# Minibinder variants against UPF0235 protein HY329_02040

The binder covers a patch of β-strands and neighbouring loops on the bacterial UPF0235 protein HY329_02040. This surface is rich in arginine, with some acidic, polar and aliphatic side chains interspersed. All structures and statements about binding here come from computation, not experiment.

Target sequence: MTAHLDVRVQPGAKRESVTAQPDGSLRVSVRAPALEGRANRAVEELLAKTLGIPRSRVRIIRGESARQKVVEVETLDAEECLRRIGS

Starting design, 94 residues: MSVKEEVDEGLDFIDDQLDFLEEAGMVKPLKDEYIALQRQIFRLVRNADKMTDEELRREFYEILRDFYAFFMRVLEAQERKEEGGEEEEEEENQ

Here is the predicted structure of the unmutated complex.
Amino acid sequence: MTAHLDVRVQPGAKRESVTAQPDGSLRVSVRAPALEGRANRAVEELLAKTLGIPRSRVRIIRGESARQKVVEVETLDAEECLRRIGS
Amino acid sequence: MSVKEEVDEGLDFIDDQLDFLEEAGMVKPLKDEYIALQRQIFRLVRNADKMTDEELRREFYEILRDFYAFFMRVLEAQERKEEGGEEEEEEENQ
């Protein structure tokens, strides 16, 4: 079971957060700066923590250099991901 | 420079402008249009590896056109705020 989530990243934020948007995408704010490897790793780590799953099950698969990213999550479907984030 | 690289650079430019407008609080009155533009960008990002160069260019130029339209509407909304502020005082004297 695999979900593909549309994620828009805000790097260099004062507070970290994961928020569901009305269109079903996620807004993800991380403290890590927009130095490519750092923000991406922070996004994967924050999503894994928020969803309550191992870090290895969260992977950016598209948009590595864009603020709009597609994130693959293993073992959950998209509905369950959104339920965990909205709670 | 390849078409993919041109598109990546163009999206980077658009992203910089969108982040600036959002951080400045200028997106709020046009939130639905902002979301629609983000969906267009997500669609391109999601499908880019399956697209021909022609499809990439076409999709990107549609995004660029819609970005310019969005940007102009943001500017118009800012001008209306400045004019609206002046109207607030005028009727108290009559």
């Amino acid at each position: 079971m695999t979900a593909h989530l549309d994620v828009r990243v805000q790097p260099g934020a004062k507070r970290e957060s994961v928020t569901a948007q009305p269109d079903g995408s996620l807004r993800v704010s991380v403290r890590a700066p927009a130095l490519e490897g750092r923000a991406n790793r922070a996004v994967e780590e924050l999503l894994a923590k928020t969803l309550g799953i191992p870090r290895s099950r969260v992977r950016i698969i598209r948009g590595e250099s864009a603020r709009q990213k597609v994130v693959e999550v293993e073992t959950l479907d998209a509905e369950e991901c959104l339920r965990r984030i909205g709670s | 420079m390849s078409v993919k690289e041109e598109v990546d650079e163009g999206l980077d430019f658009i992203d910089d402008q969108l982040d600036f407008l959002e951080e400045a609080g200028m997106v709020k009155p046009l939130k639905d249009e902002y979301i629609a533009l983000q969906r267009q960008i997500f669609r391109l990002v999601r499908n880019a590896d399956k697209m021909t160069d022609e499809e990439l260019r076409r999709e990107f130029y549609e995004i660029l056109r819609d970005f310019y339209a969005f940007f102009m509407r943001v500017l118009e909304a800012q001008e209306r705020k400045e004019e609206g502020g002046e109207e607030e005082e005028e009727e108290e004297n009559q």

The binder docks through two helices. Helix 1 presents acidic side chains to target Arg8, Arg27 and Arg67, while helix 2 lies across the strands. Each step alters the incumbent, the best design so far, and is compared with it.

## Step 1: p.Glu23Tyr and p.Phe42Asn

The pair is predicted to be strongly deleterious, and no reliable complex emerges. In helix 1, binder Glu23 only grazes target Gln10, whereas Phe42 in helix 2 rests against target Asp6, Val7, Arg8 and Gln68. Trading that broad ring for a small amide is the likelier cause.

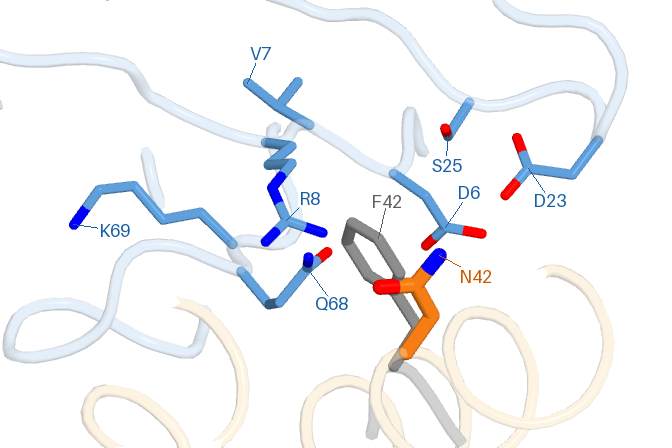
Binder p.Phe42Asn near target Asp6, Val7, Arg8 and Gln68, with the old side chain gray, the new one orange and target residues blue. Here and below, any dashes link polar atoms that lie close in one sampled model; the discussion ignores those that don't recur across predictions.

## Step 2: p.Leu18Asp and p.Lys31Gly

This variant ranks far lower and cannot be docked with confidence. Binder Leu18 and Lys31 merely brush target Arg8 and Gln21, respectively, so contacts explain little. Aspartate and glycine both favor helices poorly and may destabilize the binder.

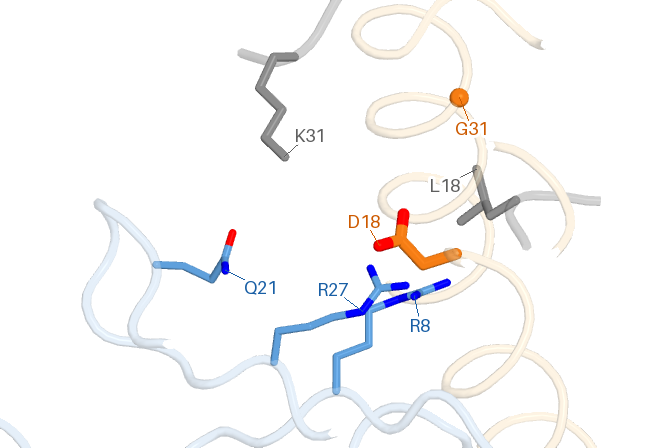
Binder p.Leu18Asp and p.Lys31Gly, overlaid on the earlier pose, with target Arg8, Gln21 and Arg27.

## Step 3: p.Tyr34Ala and p.Ile35Ala

These helix 2 truncations are predicted to be neutral. Binder position 34 loses its hydrogen bond to target Arg8, while Ala35 still reaches target Asp23. Contacts shift elsewhere, including a new salt bridge from binder Asp15 to Arg8, which may compensate. The incumbent stays.

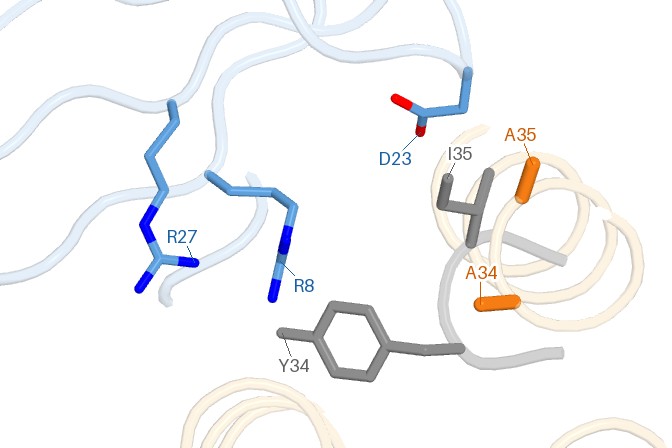
Binder p.Tyr34Ala and p.Ile35Ala with target Arg8, Asp23 and Arg27.

## Step 4: p.Val27Thr and p.Gln38Lys

The variant is expected to be a stronger binder and becomes the incumbent. Binder loop position 27 makes no stable contact either way. In helix 2, Gln38 touches target Arg8 and hydrogen-bonds to Gln68; lysine instead lies against target Asp23, though close to the like-charged Arg8. Binder Asp15 gains a salt bridge to Arg8 as Glu22 loses its own. Placing a cation beside Asp23 plausibly helps, but neither change is isolated.

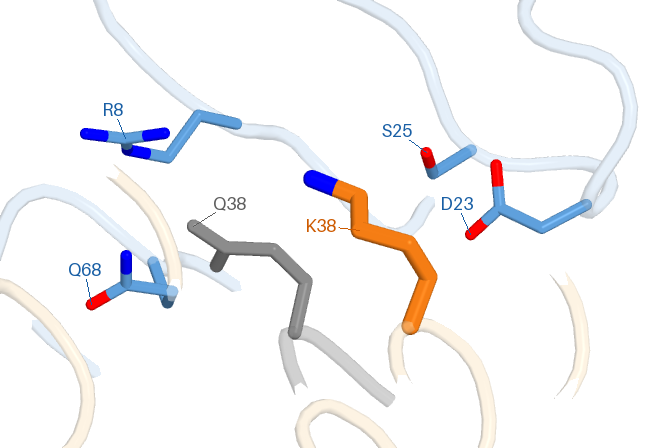
Binder p.Gln38Lys with target Arg8, Asp23, Ser25 and Gln68.

## Step 5: p.Leu11Asn and p.Lys50Glu

The ranking is essentially unchanged, and the incumbent remains. Binder position 11, in helix 1, skims target Gln68 with either side chain, and loop position 50 stays unengaged. Such peripheral placement probably explains the tolerance.

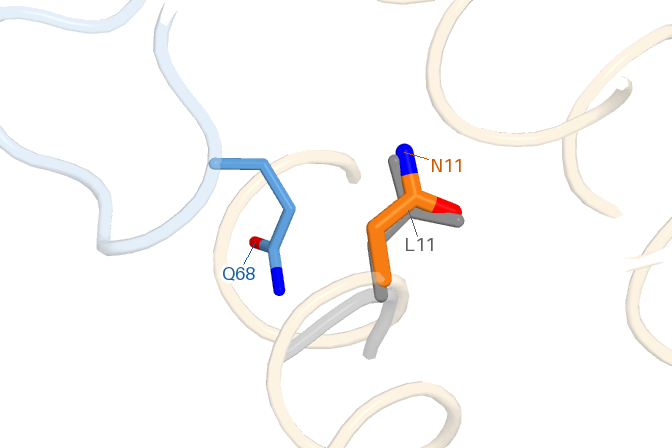
Binder p.Leu11Asn beside target Gln68.

## Step 6: p.Ile35Ala and p.Phe42Trp

This combination ranks lower. Binder Ala35 gives up isoleucine's contacts with target Pro22 and Asp23. Trp42 keeps the phenylalanine's partners, target Asp6, Val7, Ser25 and Gln68, and adds Arg8, but binder Arg39 loses its hydrogen bond to the target Asp23 backbone. Since Ala35 is tolerated in step 3, the larger ring may be responsible, although the background differs.

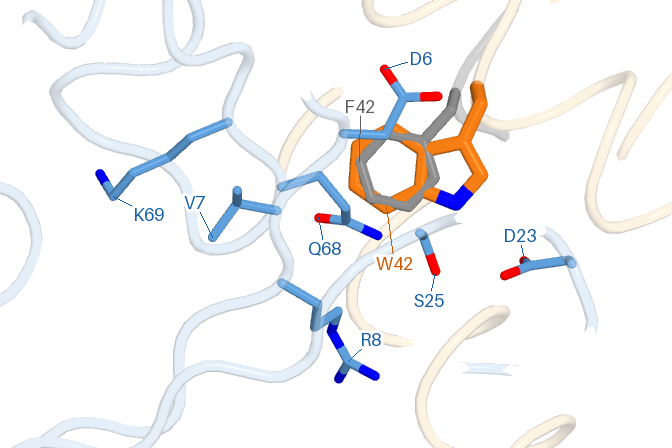
Binder p.Phe42Trp with target Asp6, Val7, Arg8, Ser25 and Gln68.

## Step 7: p.Glu23Lys and p.Val45Arg

A much weaker binder is expected, with no dependable docking. Binder Glu23 lies at the edge of target Arg27, and Val45, in helix 2, lightly touches target Arg62, Gln68 and Val70. Both changes bring positive charge toward arginines, so repulsion is a reasonable explanation.

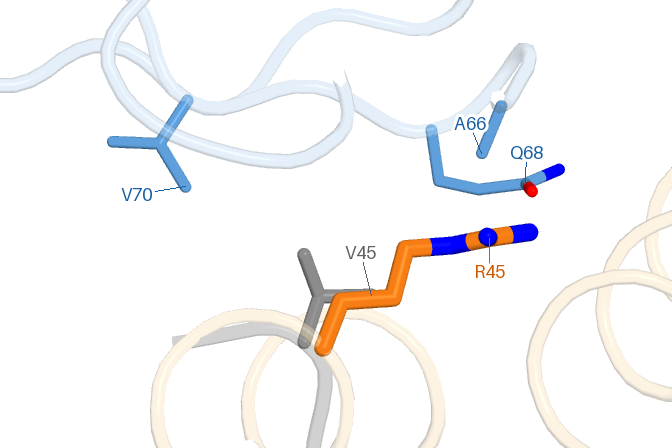
Binder p.Val45Arg, overlaid on the earlier pose, with target Ala66, Gln68 and Val70.

## Step 8: p.Ser2Thr and p.Asp15Met

The variant ranks far higher and takes over as the incumbent. Binder position 2 remains off the interface. In helix 1, Asp15 has a salt bridge to target Arg8 and hydrogen bonds to Arg8 and Gln68; methionine replaces these with nonpolar contact against both. Binder Lys38 now forms a salt bridge with target Asp23 and no longer crowds Arg8. Methionine probably drives the gain by covering the aliphatic portions of its partners without the cost of burying a carboxylate.

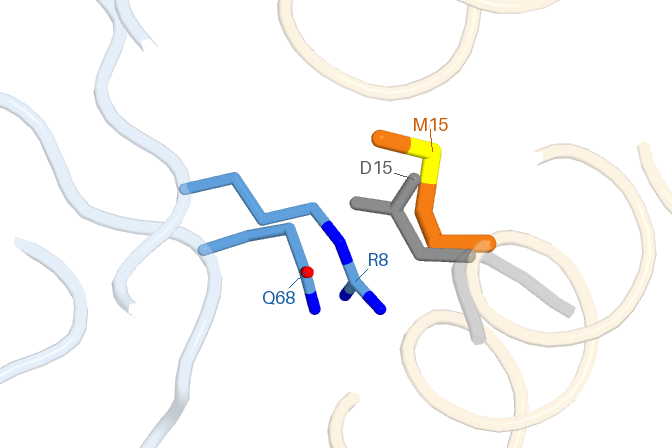
Binder p.Asp15Met with target Arg8 and Gln68.

## Step 9: p.Leu11Ala and p.Lys38Leu

These changes are predicted to be highly deleterious, leaving the binding mode uncertain. Binder Leu11 has only marginal contact with target Gln68 and can be replaced in step 5. Suspicion therefore falls on binder Leu38, which cannot reproduce lysine's salt bridge to target Asp23.

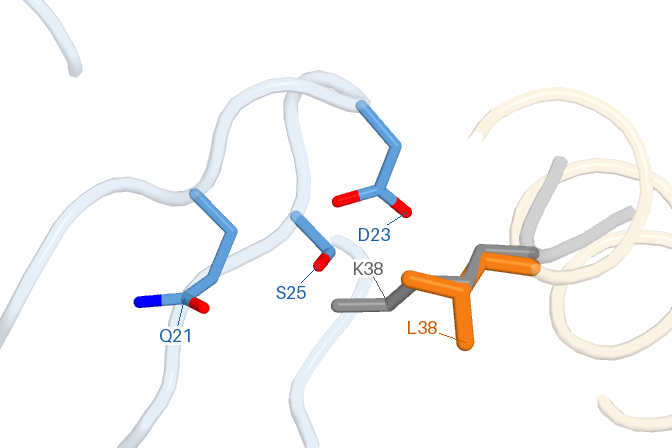
Binder p.Lys38Leu, overlaid on the earlier pose, with target Gln21, Asp23 and Ser25.

## Step 10: p.Asp19Trp and p.Asp49Gly

The design ranks well below the incumbent. In helix 1, binder Asp19 forms salt bridges with target Arg8 and Arg27, whereas tryptophan only leans on Arg27. In the loop after helix 2, Gly49 abandons both contact and charge pairing with target Arg62. Either loss could contribute.

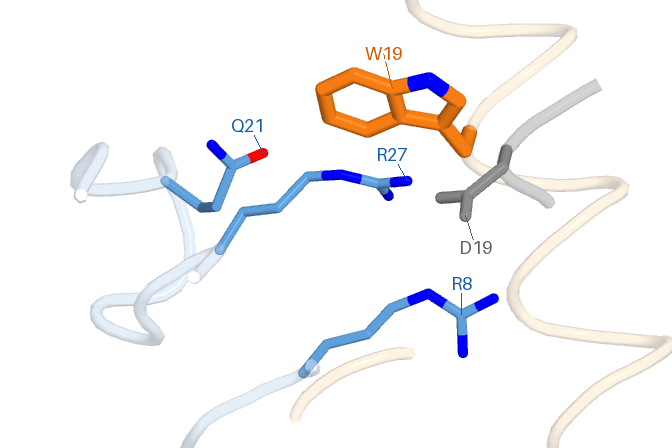
Binder p.Asp19Trp with target Arg8, Gln21 and Arg27.

## Step 11: p.Leu11Ile and p.Asp49Asn

The predicted effect is neutral, so neither change is kept. Binder Ile11 sits more closely against target Gln68, and Asn49 still touches target Arg62 without the salt bridge. The charge at position 49 thus appears dispensable, unless isoleucine offsets its loss.

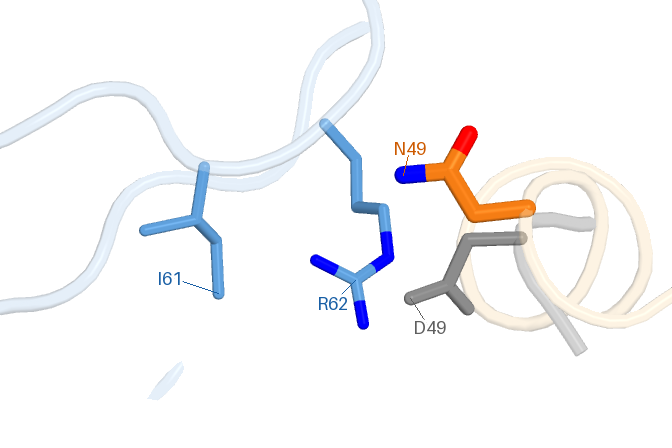
Binder p.Asp49Asn with target Ile61 and Arg62.

## Step 12: p.Phe42Asn and p.Asp49Lys

This variant is expected to bind far more weakly. Binder Asn42 retains target Asp6 and hydrogen-bonds to Asp23, but loses Val7, Ser25 and Gln68. Binder Lys49 turns attraction to target Arg62 into a like-charge encounter. Lost packing and repulsion probably add together.

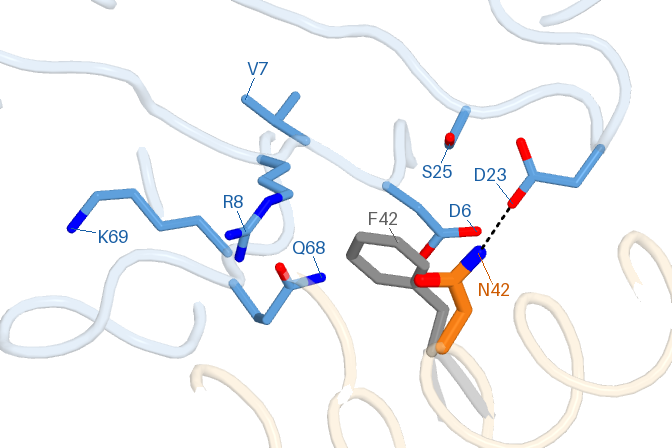
Binder p.Phe42Asn with target Asp6, Val7, Asp23, Ser25 and Gln68.

## Step 13: p.Ile35Leu and p.Phe42Leu

Together these rank far lower. Binder Leu35 keeps target Asp23 but loses Pro22, while Leu42 keeps target Asp6 and Gln68 but loses Val7 and Ser25. Binder Met15, Lys31 and Arg39 also shed interactions. Hydrophobicity alone seems insufficient here, and side-chain shape probably matters.

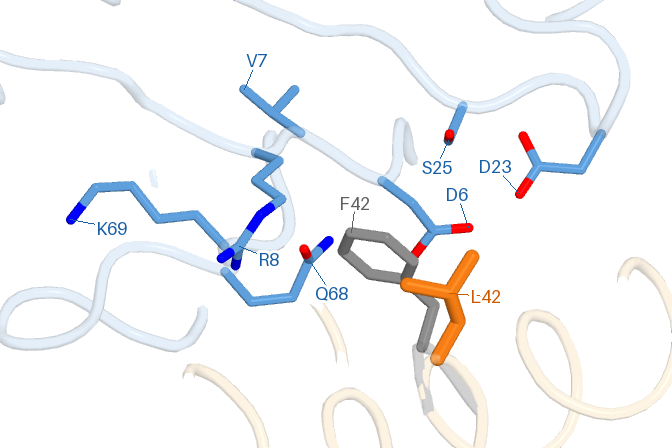
Binder p.Phe42Leu with target Asp6, Val7, Ser25 and Gln68.

## Step 14: p.Met15Arg and p.Lys38Leu

The pair is predicted to be severely deleterious and yields no trustworthy complex. Binder Arg15 would put a positive charge where methionine lies against target Arg8 and Gln68. Binder Leu38 again removes the partner of target Asp23, so arginine's own effect is unresolved.

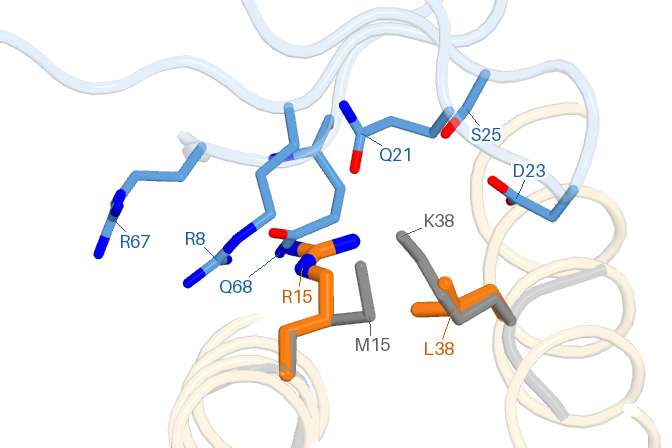
Binder p.Met15Arg and p.Lys38Leu, overlaid on the earlier pose, with target Arg8, Asp23 and Gln68.

## Step 15: p.Asp12Glu and p.Arg39Asp

A large drop in rank follows. In helix 1, binder Asp12 pairs with target Arg8 and Arg67, but the longer glutamate keeps only Arg67. In helix 2, Asp39 loses arginine's hydrogen bond to the target Asp23 backbone and scarcely reaches that residue. An acid beside Asp23 is probably unfavorable too.

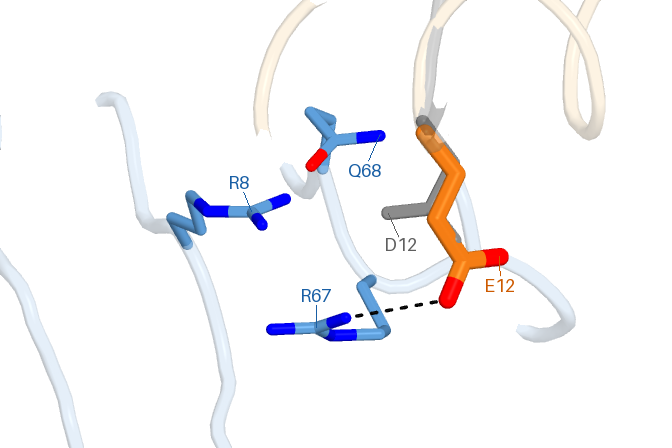
Binder p.Asp12Glu with target Arg8, Arg67 and Gln68.

## Step 16: p.Asp8Trp and p.Arg39Tyr

The model expects a much weaker binder. In helix 1, binder Trp8 touches target Ala66 just as aspartate does. Binder Tyr39 disengages from target Asp23, and new contact between binder Phe42 and target Arg8 does not make up for it. Losing Arg39, as in step 15, is a plausible cause.

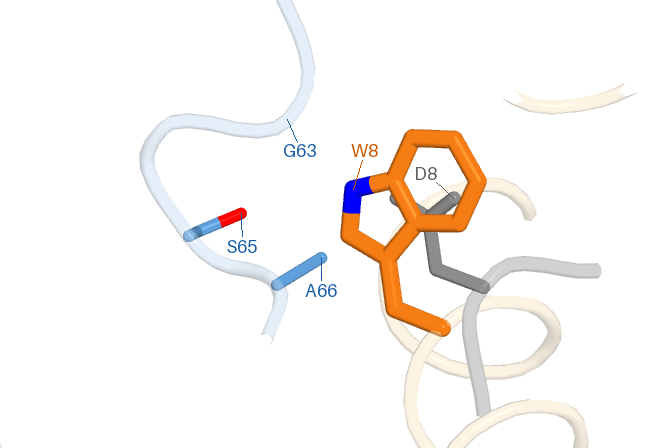
Binder p.Asp8Trp with target Gly63, Ser65 and Ala66.

## Step 17: p.Asp8Gly and p.Asp19Tyr

These changes are predicted to be strongly deleterious. Binder Gly8 nearly loses target Ala66 and may loosen helix 1. Binder Tyr19 touches target Arg8 and hydrogen-bonds to Arg27, but forfeits aspartate's salt bridges. Binder Asp12 and Met15 also lose interactions with Arg8. As in step 10, an aromatic ring seems a poor substitute for this charge.

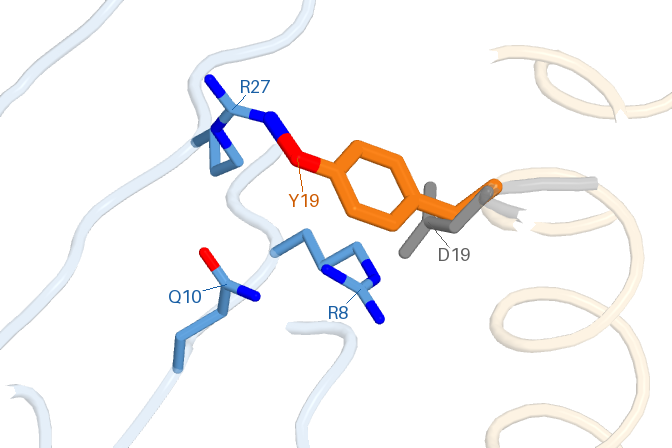
Binder p.Asp19Tyr with target Arg8, Gln10 and Arg27.

## The final design

The best design is the step 8 variant, carrying p.Ser2Thr, p.Asp15Met, p.Val27Thr and p.Gln38Lys. It ranks far above the starting design, and its interface is predicted with confidence.

Final sequence: MTVKEEVDEGLDFIMDQLDFLEEAGMTKPLKDEYIALKRQIFRLVRNADKMTDEELRREFYEILRDFYAFFMRVLEAQERKEEGGEEEEEEENQ

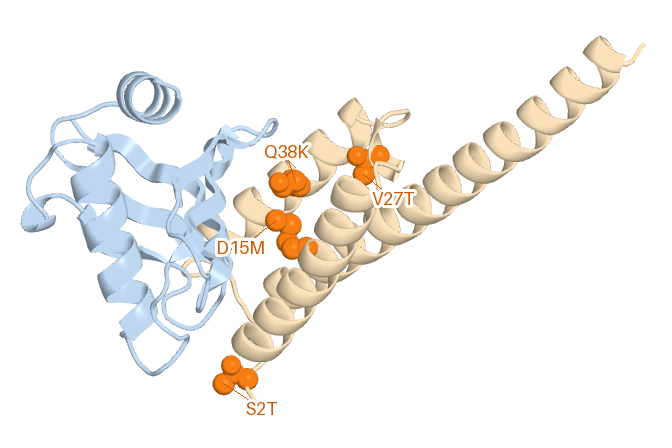
The final complex, with the target pale blue, the binder pale orange and side chains that differ from the start as orange spheres.

## What the target wants from a binder

Because the changes come in pairs, preferences at single positions are inferences. On helix 1, the predictions favor aspartates at binder positions 12, 16 and 19, facing target Arg8, Arg27 and Arg67. Among them, they favor methionine at position 15, against target Arg8 and Gln68.

On helix 2, they favor Lys38 and Arg39 to engage target Asp23, with Ile35 against the same loop. Phe42 covers target Asp6, Val7, Ser25 and Gln68, and every variant replacing it ranks lower. Binder Arg46 pairs with target Asp6 throughout the starting and final models but is never varied. Position 49 accepts aspartate or asparagine beside target Arg62, while positions 11, 34 and 50 show some tolerance.

The predictions argue against new positive charges near the target's arginines, aromatic rings in place of binder Asp19, and removing the cations beside target Asp23. Glycine within the helices also appears best avoided.